# Minibinder variants against a Corynebacterium Fido domain-containing protein

The target is a Fido domain-containing protein from Corynebacterium.

Target sequence: MLVELACAVNQGCGDRITESGEPESYLGFTVDRASLESAVYAPFQLLSGHPRYASVFDRGATLTVHIAITHPFADGNKRTALIVGLTYLRLFSIHVRAPKGKEPDLATGEEGTQLMEYIVTHSANLDSVIAHTSRAFQRWADIDDLAQRYRQK

Starting binder: MTLLQFLKLFKLALESIEKYEKKPGGKASFAKKLLTKNVIKYMKEKYGEEFSSQEDIIKKYKELEAQ

Backbone model:
């Protein structure tokens, strides 16, 4: 299921129409399936019979990091990776928000772009990058929770 | 993953495709059709559920959510 989500999201993220009107082969269906399947299964790894990533935040971060680093698509890997990870959080009713004064949509805003740049430039330290990403997701969830409280007034 | 969780993920996927469409004019529609086709196949294979459309799947999700 997450494989199909990533493919469909990636198709929406890319610009696939050339100035010359190239065929529908631009629609983002070119994928390294083995790399994408590996990235999608990474969050659910068992280590000595126990879940390697116990929290929803850790699993969502692992999704985002592995898609971004393994680069399974021709284009739109960073944005697809972030959207898939955040959609995974939404499955558990976890919502996120950017800090005040920033574009609130993390997938299109500065905060999300900066995280994705960090991930791809620090990919040699996989466990550290996953932890960093998980903390970012947690912080964004905390911001959303605070914003919800203000709306009650 | 439970049937309810899977149907919720499908709904959330449709929302994400529509929200993050960079270009108006049909790309979101095609992406949603492809996702729906693959999900219909998966639902039959995994859960024995028979769906014929996106609307059928969403209707099932709403029925289960209300319980």
């Amino acid at each position: 299921m997450l494989v199909e989500l990533a493919c469909a999201v990636n198709q929406g993220c890319g610009d696939r129409i050339t100035e010359s009107g190239e065929p529908e082969s631009y629609l983002g269906f070119t994928v390294d399936r083995a790399s994408l399947e590996s990235a999608v299964y990474a969050p659910f790894q068992l280590l000595s019979g126990h879940p390697r990533y116990a929290s929803v935040f850790d699993r969502g971060a692992t999704l985002t990091v592995h898609i971004a680093i393994t680069h399974p698509f021709a284009d739109g890997n960073k944005r697809t990776a972030l959207i898939v990870g955040l959609t995974y959080l939404r499955l558990f009713s976890i919502h996120v928000r950017a800090p005040k004064g920033k574009e609130p949509d993390l997938a299109t805003g500065e905060e999300g772009t900066q995280l994705m740049e960090y991930i791809v430039t620090h990919s040699a330290n996989l466990d550290s990058v996953i932890a960093h990403t998980s903390r970012a997701f947690q912080r964004w969830a905390d911001i959303d929770d605070l914003a919800q409280r203000y709306r009650q007034k | 993953m439970t049937l309810l969780q899977f149907l919720k993920l499908f709904k959330l996927a449709l929302e994400s495709i529509e929200k993050y469409e960079k270009k108006p004019g049909g790309k979101a529609s095609f992406a949603k059709k492809l996702l729906t086709k693959n999900v219909i196949k998966y639902m039959k294979e995994k859960y024995g559920e028979e769906f014929s459309s996106q609307e059928d799947i969403i209707k099932k999700y709403k029925e289960l959510e209300a319980q």

All structures and binding outcomes here are computational predictions, and none has been measured.

## Along the binder's two helices

The first variant is K19H, in helix 1, where the lysine forms a salt bridge with target D105. Predicted binding is reduced relative to the starting design, and the binder cannot be placed with confidence. Histidine is shorter and mostly neutral, so it is probably a poorer partner for the aspartate.

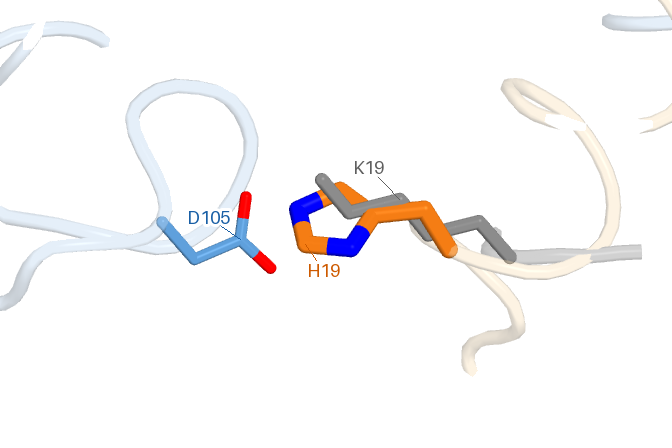
K19H beside target D105, with the old side chain in gray, the new one in orange and the target in blue. The close-ups each come from a single predicted structure, whose polar contacts are dashed; the text goes by what most predictions agree on, which may be fewer bonds.

A13V/K22W/K27F changes an alanine against target L5, a loop lysine against target C13 and R79, and a helix 2 lysine against target I17. The backbone of binder K22 also hydrogen-bonds to that of target G12. Together the edits reduce predicted binding and leave no reliable pose. A like-charge pairing with R79 is removed, but the added bulk may cost more, and no single edit can be blamed.

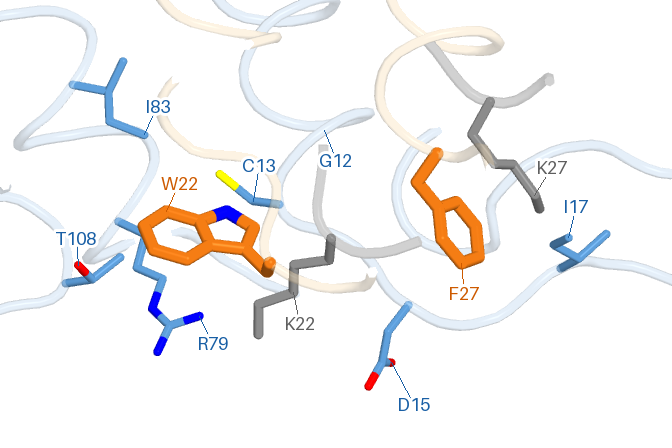
K22W and K27F, with target residues including G12, C13, I17 and R79.

L9I alters a helix 1 leucine that rests on target M1. Predicted binding is reduced, and the new contacts are uncertain. Isoleucine is equally hydrophobic, so its branching near the backbone may be what fits poorly.

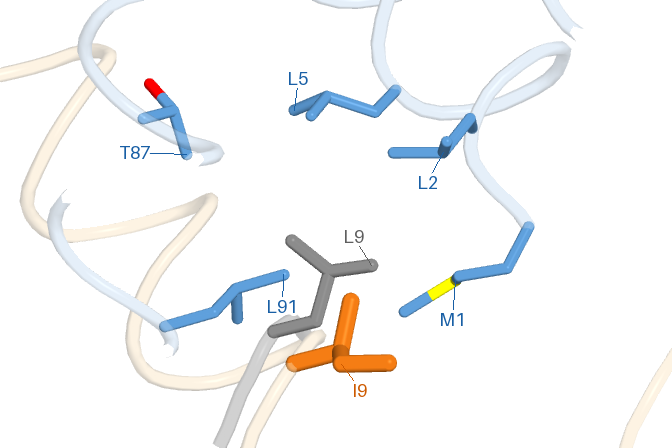
L9I among target M1, L2, L5, T87 and L91.

Next door, K8R replaces a lysine that lies against target L91 and hydrogen-bonds to its backbone and to target S93. The result is a large reduction in predicted binding, with no dependable placement. Since the charge is kept, the shape or hydrogen-bonding geometry of lysine probably matters.

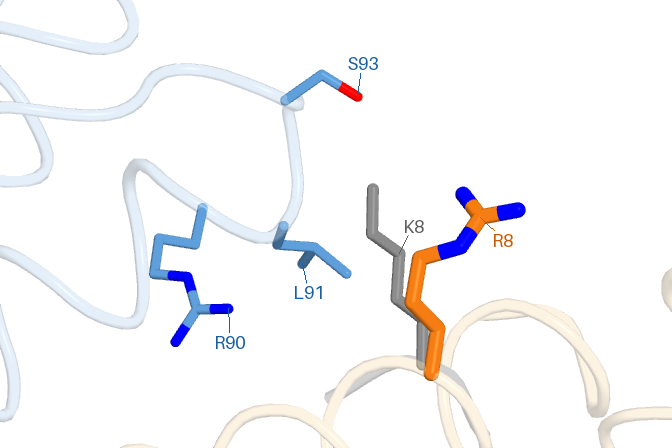
K8R near target R90, L91 and S93.

In helix 2, A31N changes an alanine touching target Q11. This reduces predicted binding. The complex is too uncertain to read contacts from, but a larger, polar group may be hard to accommodate so close to the target helix.

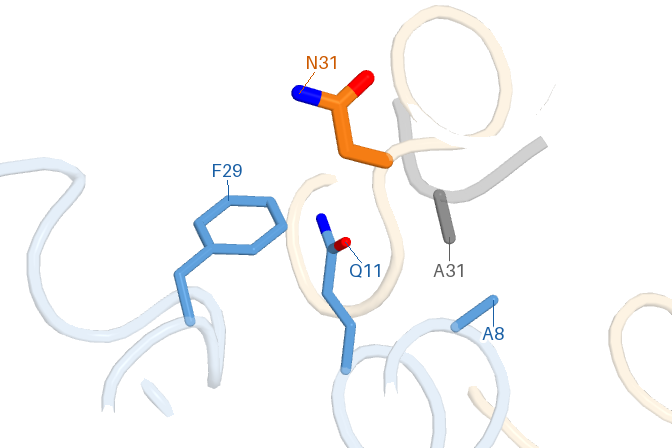
A31N laid onto the earlier design's pose, with target A8, Q11 and F29.

I17M swaps the helix 1 isoleucine that sits on target A8. Predicted binding is reduced, and no clear pose emerges. A flexible methionine may cover that small hydrophobic spot less snugly.

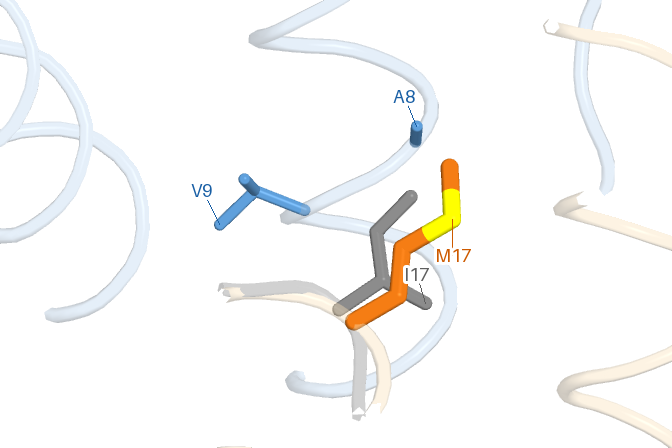
I17M opposite target A8 and V9.

K19S/K23T/F30N replaces the binder's partners for target D105, D15 and Q11, respectively. The combination reduces predicted binding and gives no trustworthy model of the complex. Losing the salt bridge and the aromatic packing could both contribute, though the effects cannot be separated. The starting sequence remains the best design so far.

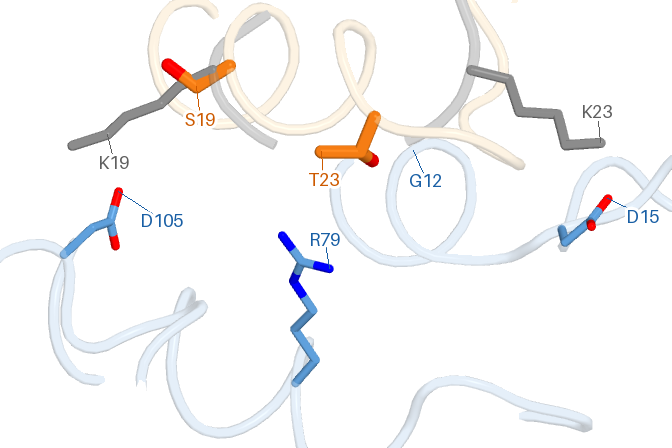
K23T and K19S laid onto the earlier design's pose, with target G12, D15, R79 and D105.

## The connecting loop and its flanks

E21R changes a loop glutamate that only grazes target G12. Predicted binding is improved, and this becomes the best design so far. The arginine itself just brushes target G12 and C13. Elsewhere, binder Y20 gains a backbone hydrogen bond to target R79 and loses contact with target T108, while binder A31 settles against target A8. The benefit may be indirect, through removal of the acid or a small shift in the loop.

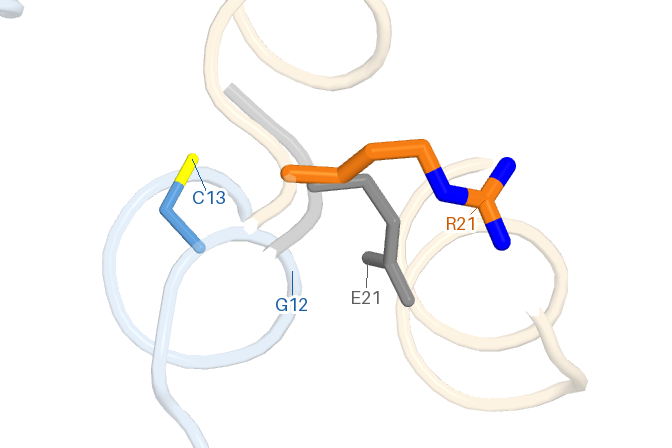
E21R beside target G12 and C13.

On that background comes A13G/R21S/K27R. Binder A13 touches target L5, R21 skims target G12 and C13, and K27 now lies against target Q11 and G14, hydrogen-bonding to the G14 backbone. Predicted binding is greatly improved, and all three edits are carried forward.

Binder G13 hardly contacts the target, S21 rests on target G12, and R27 touches G12 while hydrogen-bonding to the backbones of target Q11 and G14. Binder M1 and L9 pick up target L91 and L5, respectively, and binder K22 regains its backbone hydrogen bond with G12. Smaller side chains plausibly let the binder sit closer while arginine spans backbone carbonyls, but the credit belongs to the set.

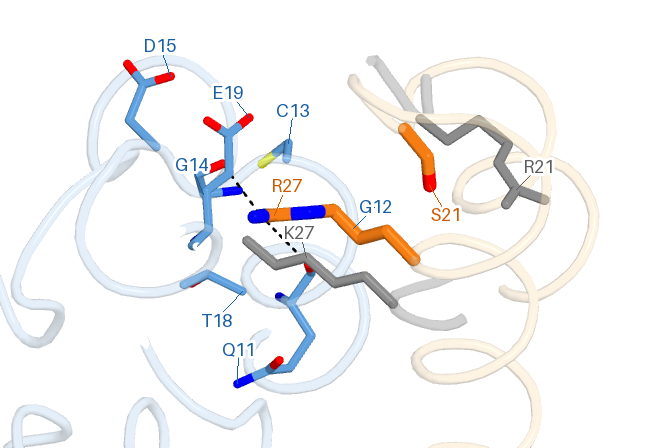
K27R and R21S, with target residues including Q11, G12, C13, G14 and D15.

## Around the target's first helix

F6D replaces a helix 1 phenylalanine lying against target M1. It improves predicted binding and joins the best design so far. The aspartate still touches that methionine, and binder Y42 gains a hydrogen bond to its backbone, while binder K22 loses contact with target D15. A small acidic group may suit the region near the target's amino terminus, although no salt bridge appears.

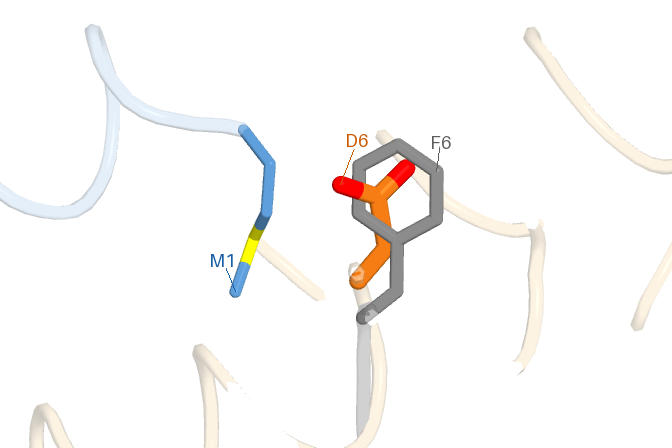
F6D next to target M1.

D6M/R27W/L35V changes that aspartate, the arginine bonded to the target Q11 and G14 backbones, and a helix 2 leucine covering target E4 and A8. Predicted binding is sharply reduced. Binder M6 still touches target M1, W27 keeps the bond to Q11 but not G14, and V35 reaches only A8. Binder M1, L9 and I17 also lose packing on target L91, L5 and V9, respectively. New hydrogen bonds from binder K8 and K23 apparently cannot offset this looser fit.

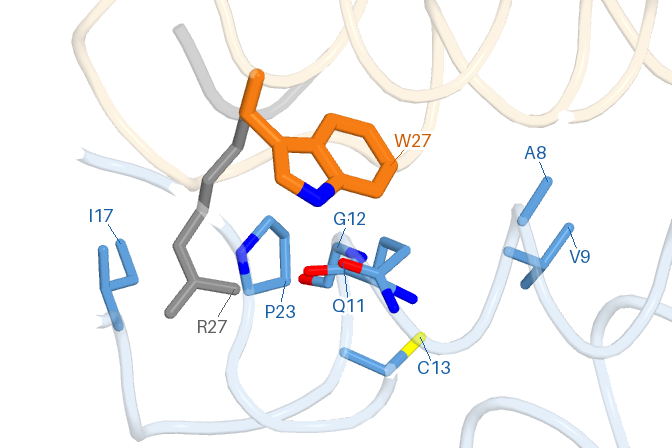
R27W, with target residues including Q11, G12 and P23.

In K8I/L9Y/N38K, the outgoing lysine touches target L91 and bonds to its backbone, the leucine contacts target M1, L2 and L5, and the asparagine meets target E4. Here predicted binding is greatly reduced. Binder I8 keeps the packing without the hydrogen bond, Y9 extends to target T87 and L91, and K38 adds target C7. The lost bond or crowding by tyrosine may outweigh the wider contact, in keeping with the earlier single edits at positions 8 and 9.

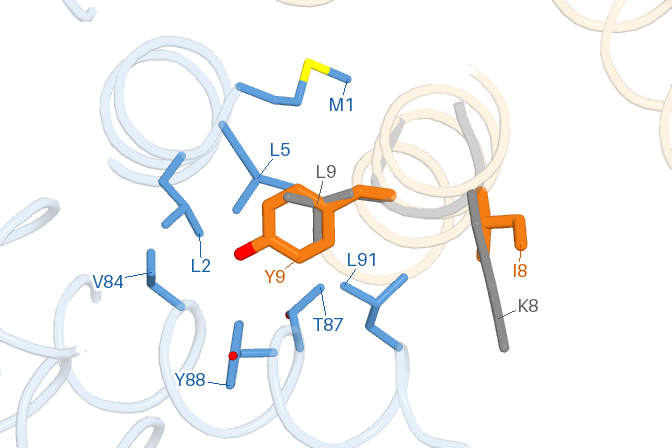
L9Y and K8I, with target residues including M1, L2, L5, T87 and L91.

K8I/G13L/Y20M changes the same lysine, the glycine close to target L5 and T87, and a tyrosine lying across target I83, D105 and A107 with a backbone hydrogen bond to R79. A large reduction in predicted binding follows, and the binder's position is unresolved. Loss of the lysine's hydrogen bond, bulk at position 13 and removal of the aromatic ring are all possible causes.

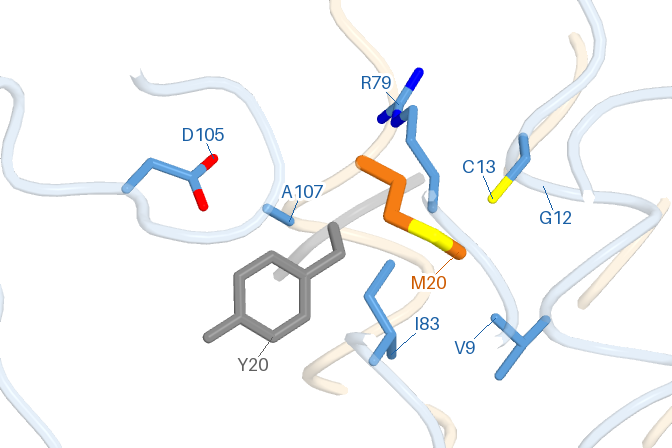
Y20M, with target residues including R79, I83, D105 and A107.

N38D puts an acid in place of the helix 2 asparagine touching target E4. Predicted binding is essentially unchanged, and the asparagine stays. The aspartate makes the same contact, so perhaps solvent screens the two negative charges.

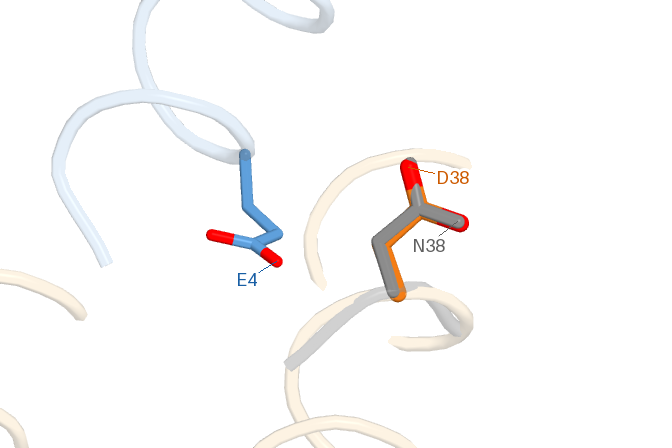
N38D beside target E4.

D6M on its own replaces the aspartate against target M1. Predicted binding is reduced, even though methionine keeps the contact and binder K23 gains a salt bridge to target D15. The contacts do not explain this, but aspartate has now outranked two hydrophobic residues here. The greater loss with D6M/R27W/L35V suggests that one or both of its other edits also carried a cost.

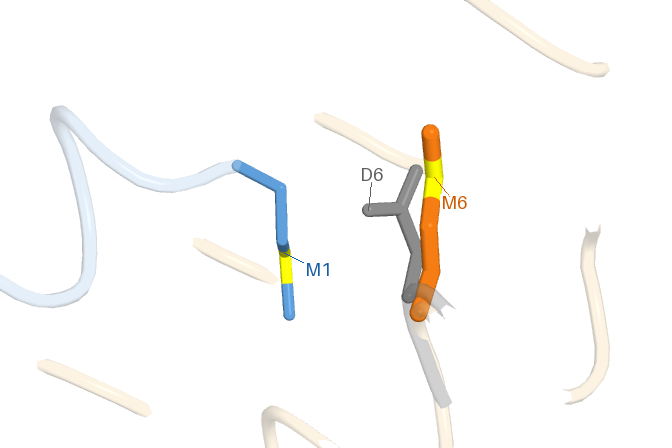
D6M next to target M1.

## The middle of the binding face

L12F enlarges a helix 1 leucine nestled against target R90 and L91. The edit reduces predicted binding. Phenylalanine keeps both partners and binder L9 now reaches L91, but binder K8 loses its packing and hydrogen bond there. The ring seems to displace a useful neighbour one helical turn away.

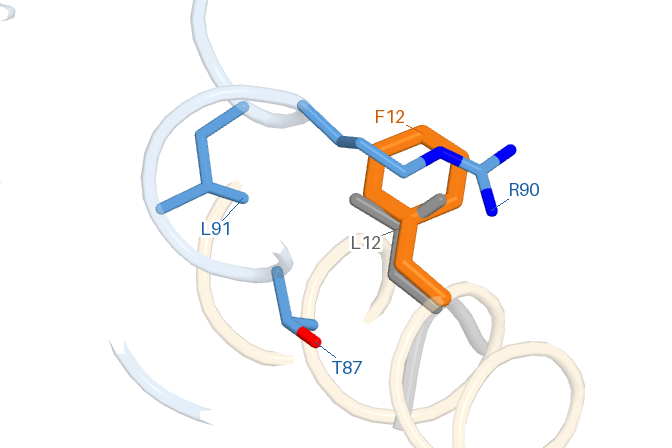
L12F with target T87, R90 and L91.

S16G removes the helix 1 serine that hydrogen-bonds to target T87. Predicted binding is reduced. Glycine makes only glancing contact with target R90, and binder Y20 slips off target A107. The missing hydrogen bond is the likely cause, perhaps along with a more flexible helix.

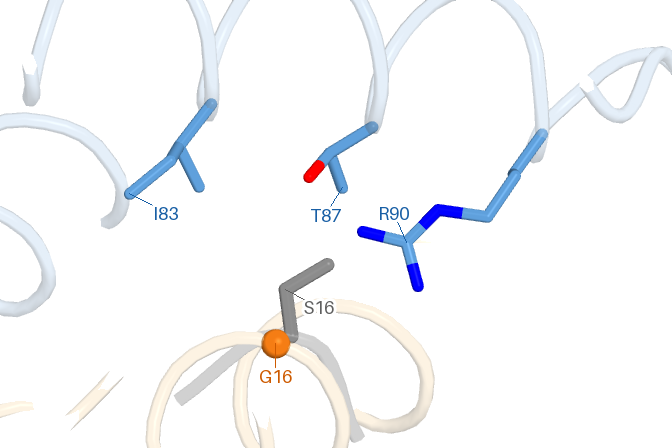
S16G with target I83, T87 and R90.

G13L alone adds a side chain where glycine scarcely meets target L5 and T87. Predicted binding is strongly reduced. The leucine does contact L5, and binder R27 reaches target P23, but binder N38 and Y42 leave target E4, and Y42 loses its bond to the target M1 backbone. Leucine probably acts as a wedge that lifts the end of helix 2 away.

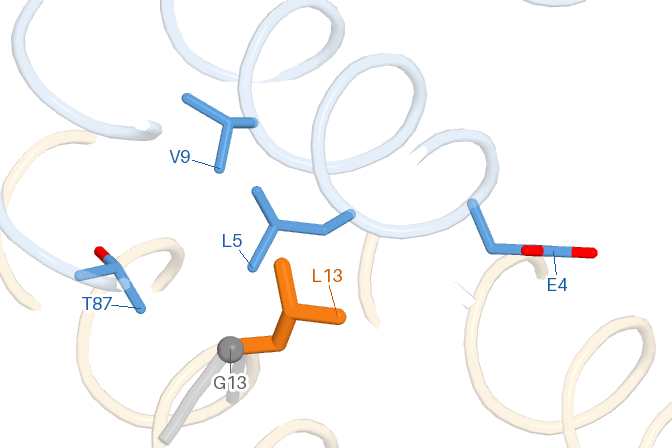
G13L among target E4, L5, V9 and T87.

A31T changes a helix 2 alanine that now only lightly touches target A8, Q11 and G12. With this edit, predicted binding is reduced. Threonine presses on A8, while binder I17 loses target A8 and V9 and binder S21 loses G12. As with asparagine, the larger side chain seems to need more room than the site offers.

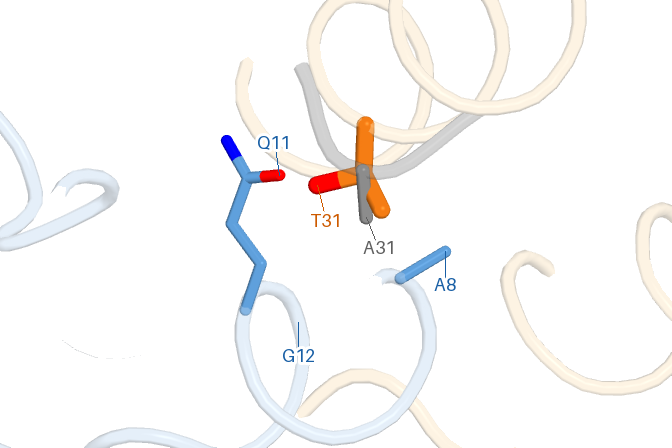
A31T with target A8, Q11 and G12.

## The whole interface

The best design overall carries F6D/A13G/E21S/K27R relative to the start. Its predicted binding is greatly improved, and its interface is modelled with confidence.

Final binder: MTLLQDLKLFKLGLESIEKYSKKPGGRASFAKKLLTKNVIKYMKEKYGEEFSSQEDIIKKYKELEAQ

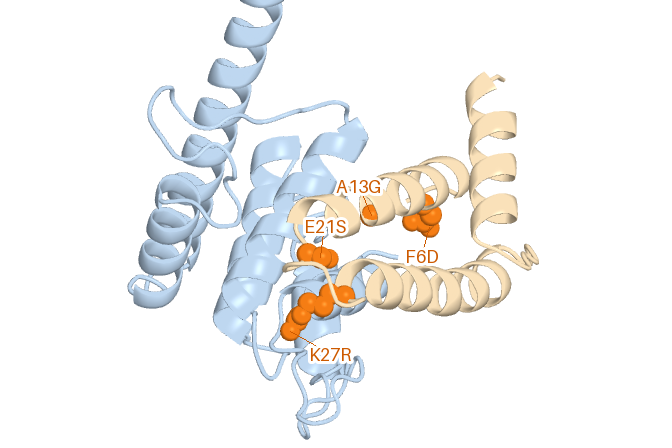
The final complex, with the target in pale blue, the binder in pale orange and side chains that differ from the start as orange spheres.

The predictions favor a binder whose first helix lays medium-sized hydrophobic side chains on the target: L9 on target M1, L2 and L5, L12 on target R90 and L91, and I17 on target A8 and V9. Alongside these, they favor lysine at position 8 for the target L91 backbone, serine at 16 for target T87, and aspartate over a hydrophobic residue at 6. Binder E15 pairs with target R90, Y20 covers target I83, D105 and A107, and F30 and L35 lie along the target's first helix, though none of these is tested alone.

Near the target's Q11 to G14 stretch, the preferred combination is serine at binder position 21 and arginine at 27, which bonds to the target backbone, together with glycine at 13. Lysine fares better than histidine at 19, while position 38 accepts asparagine or aspartate.

Above all, the predictions favor keeping binder positions 13 and 31 small and avoiding an aromatic ring at 12, since bulk at these sites costs contacts elsewhere. They also argue against the seemingly conservative K8R, L9I and I17M, because on this surface a side chain's shape appears to matter even when its charge or hydrophobicity is preserved.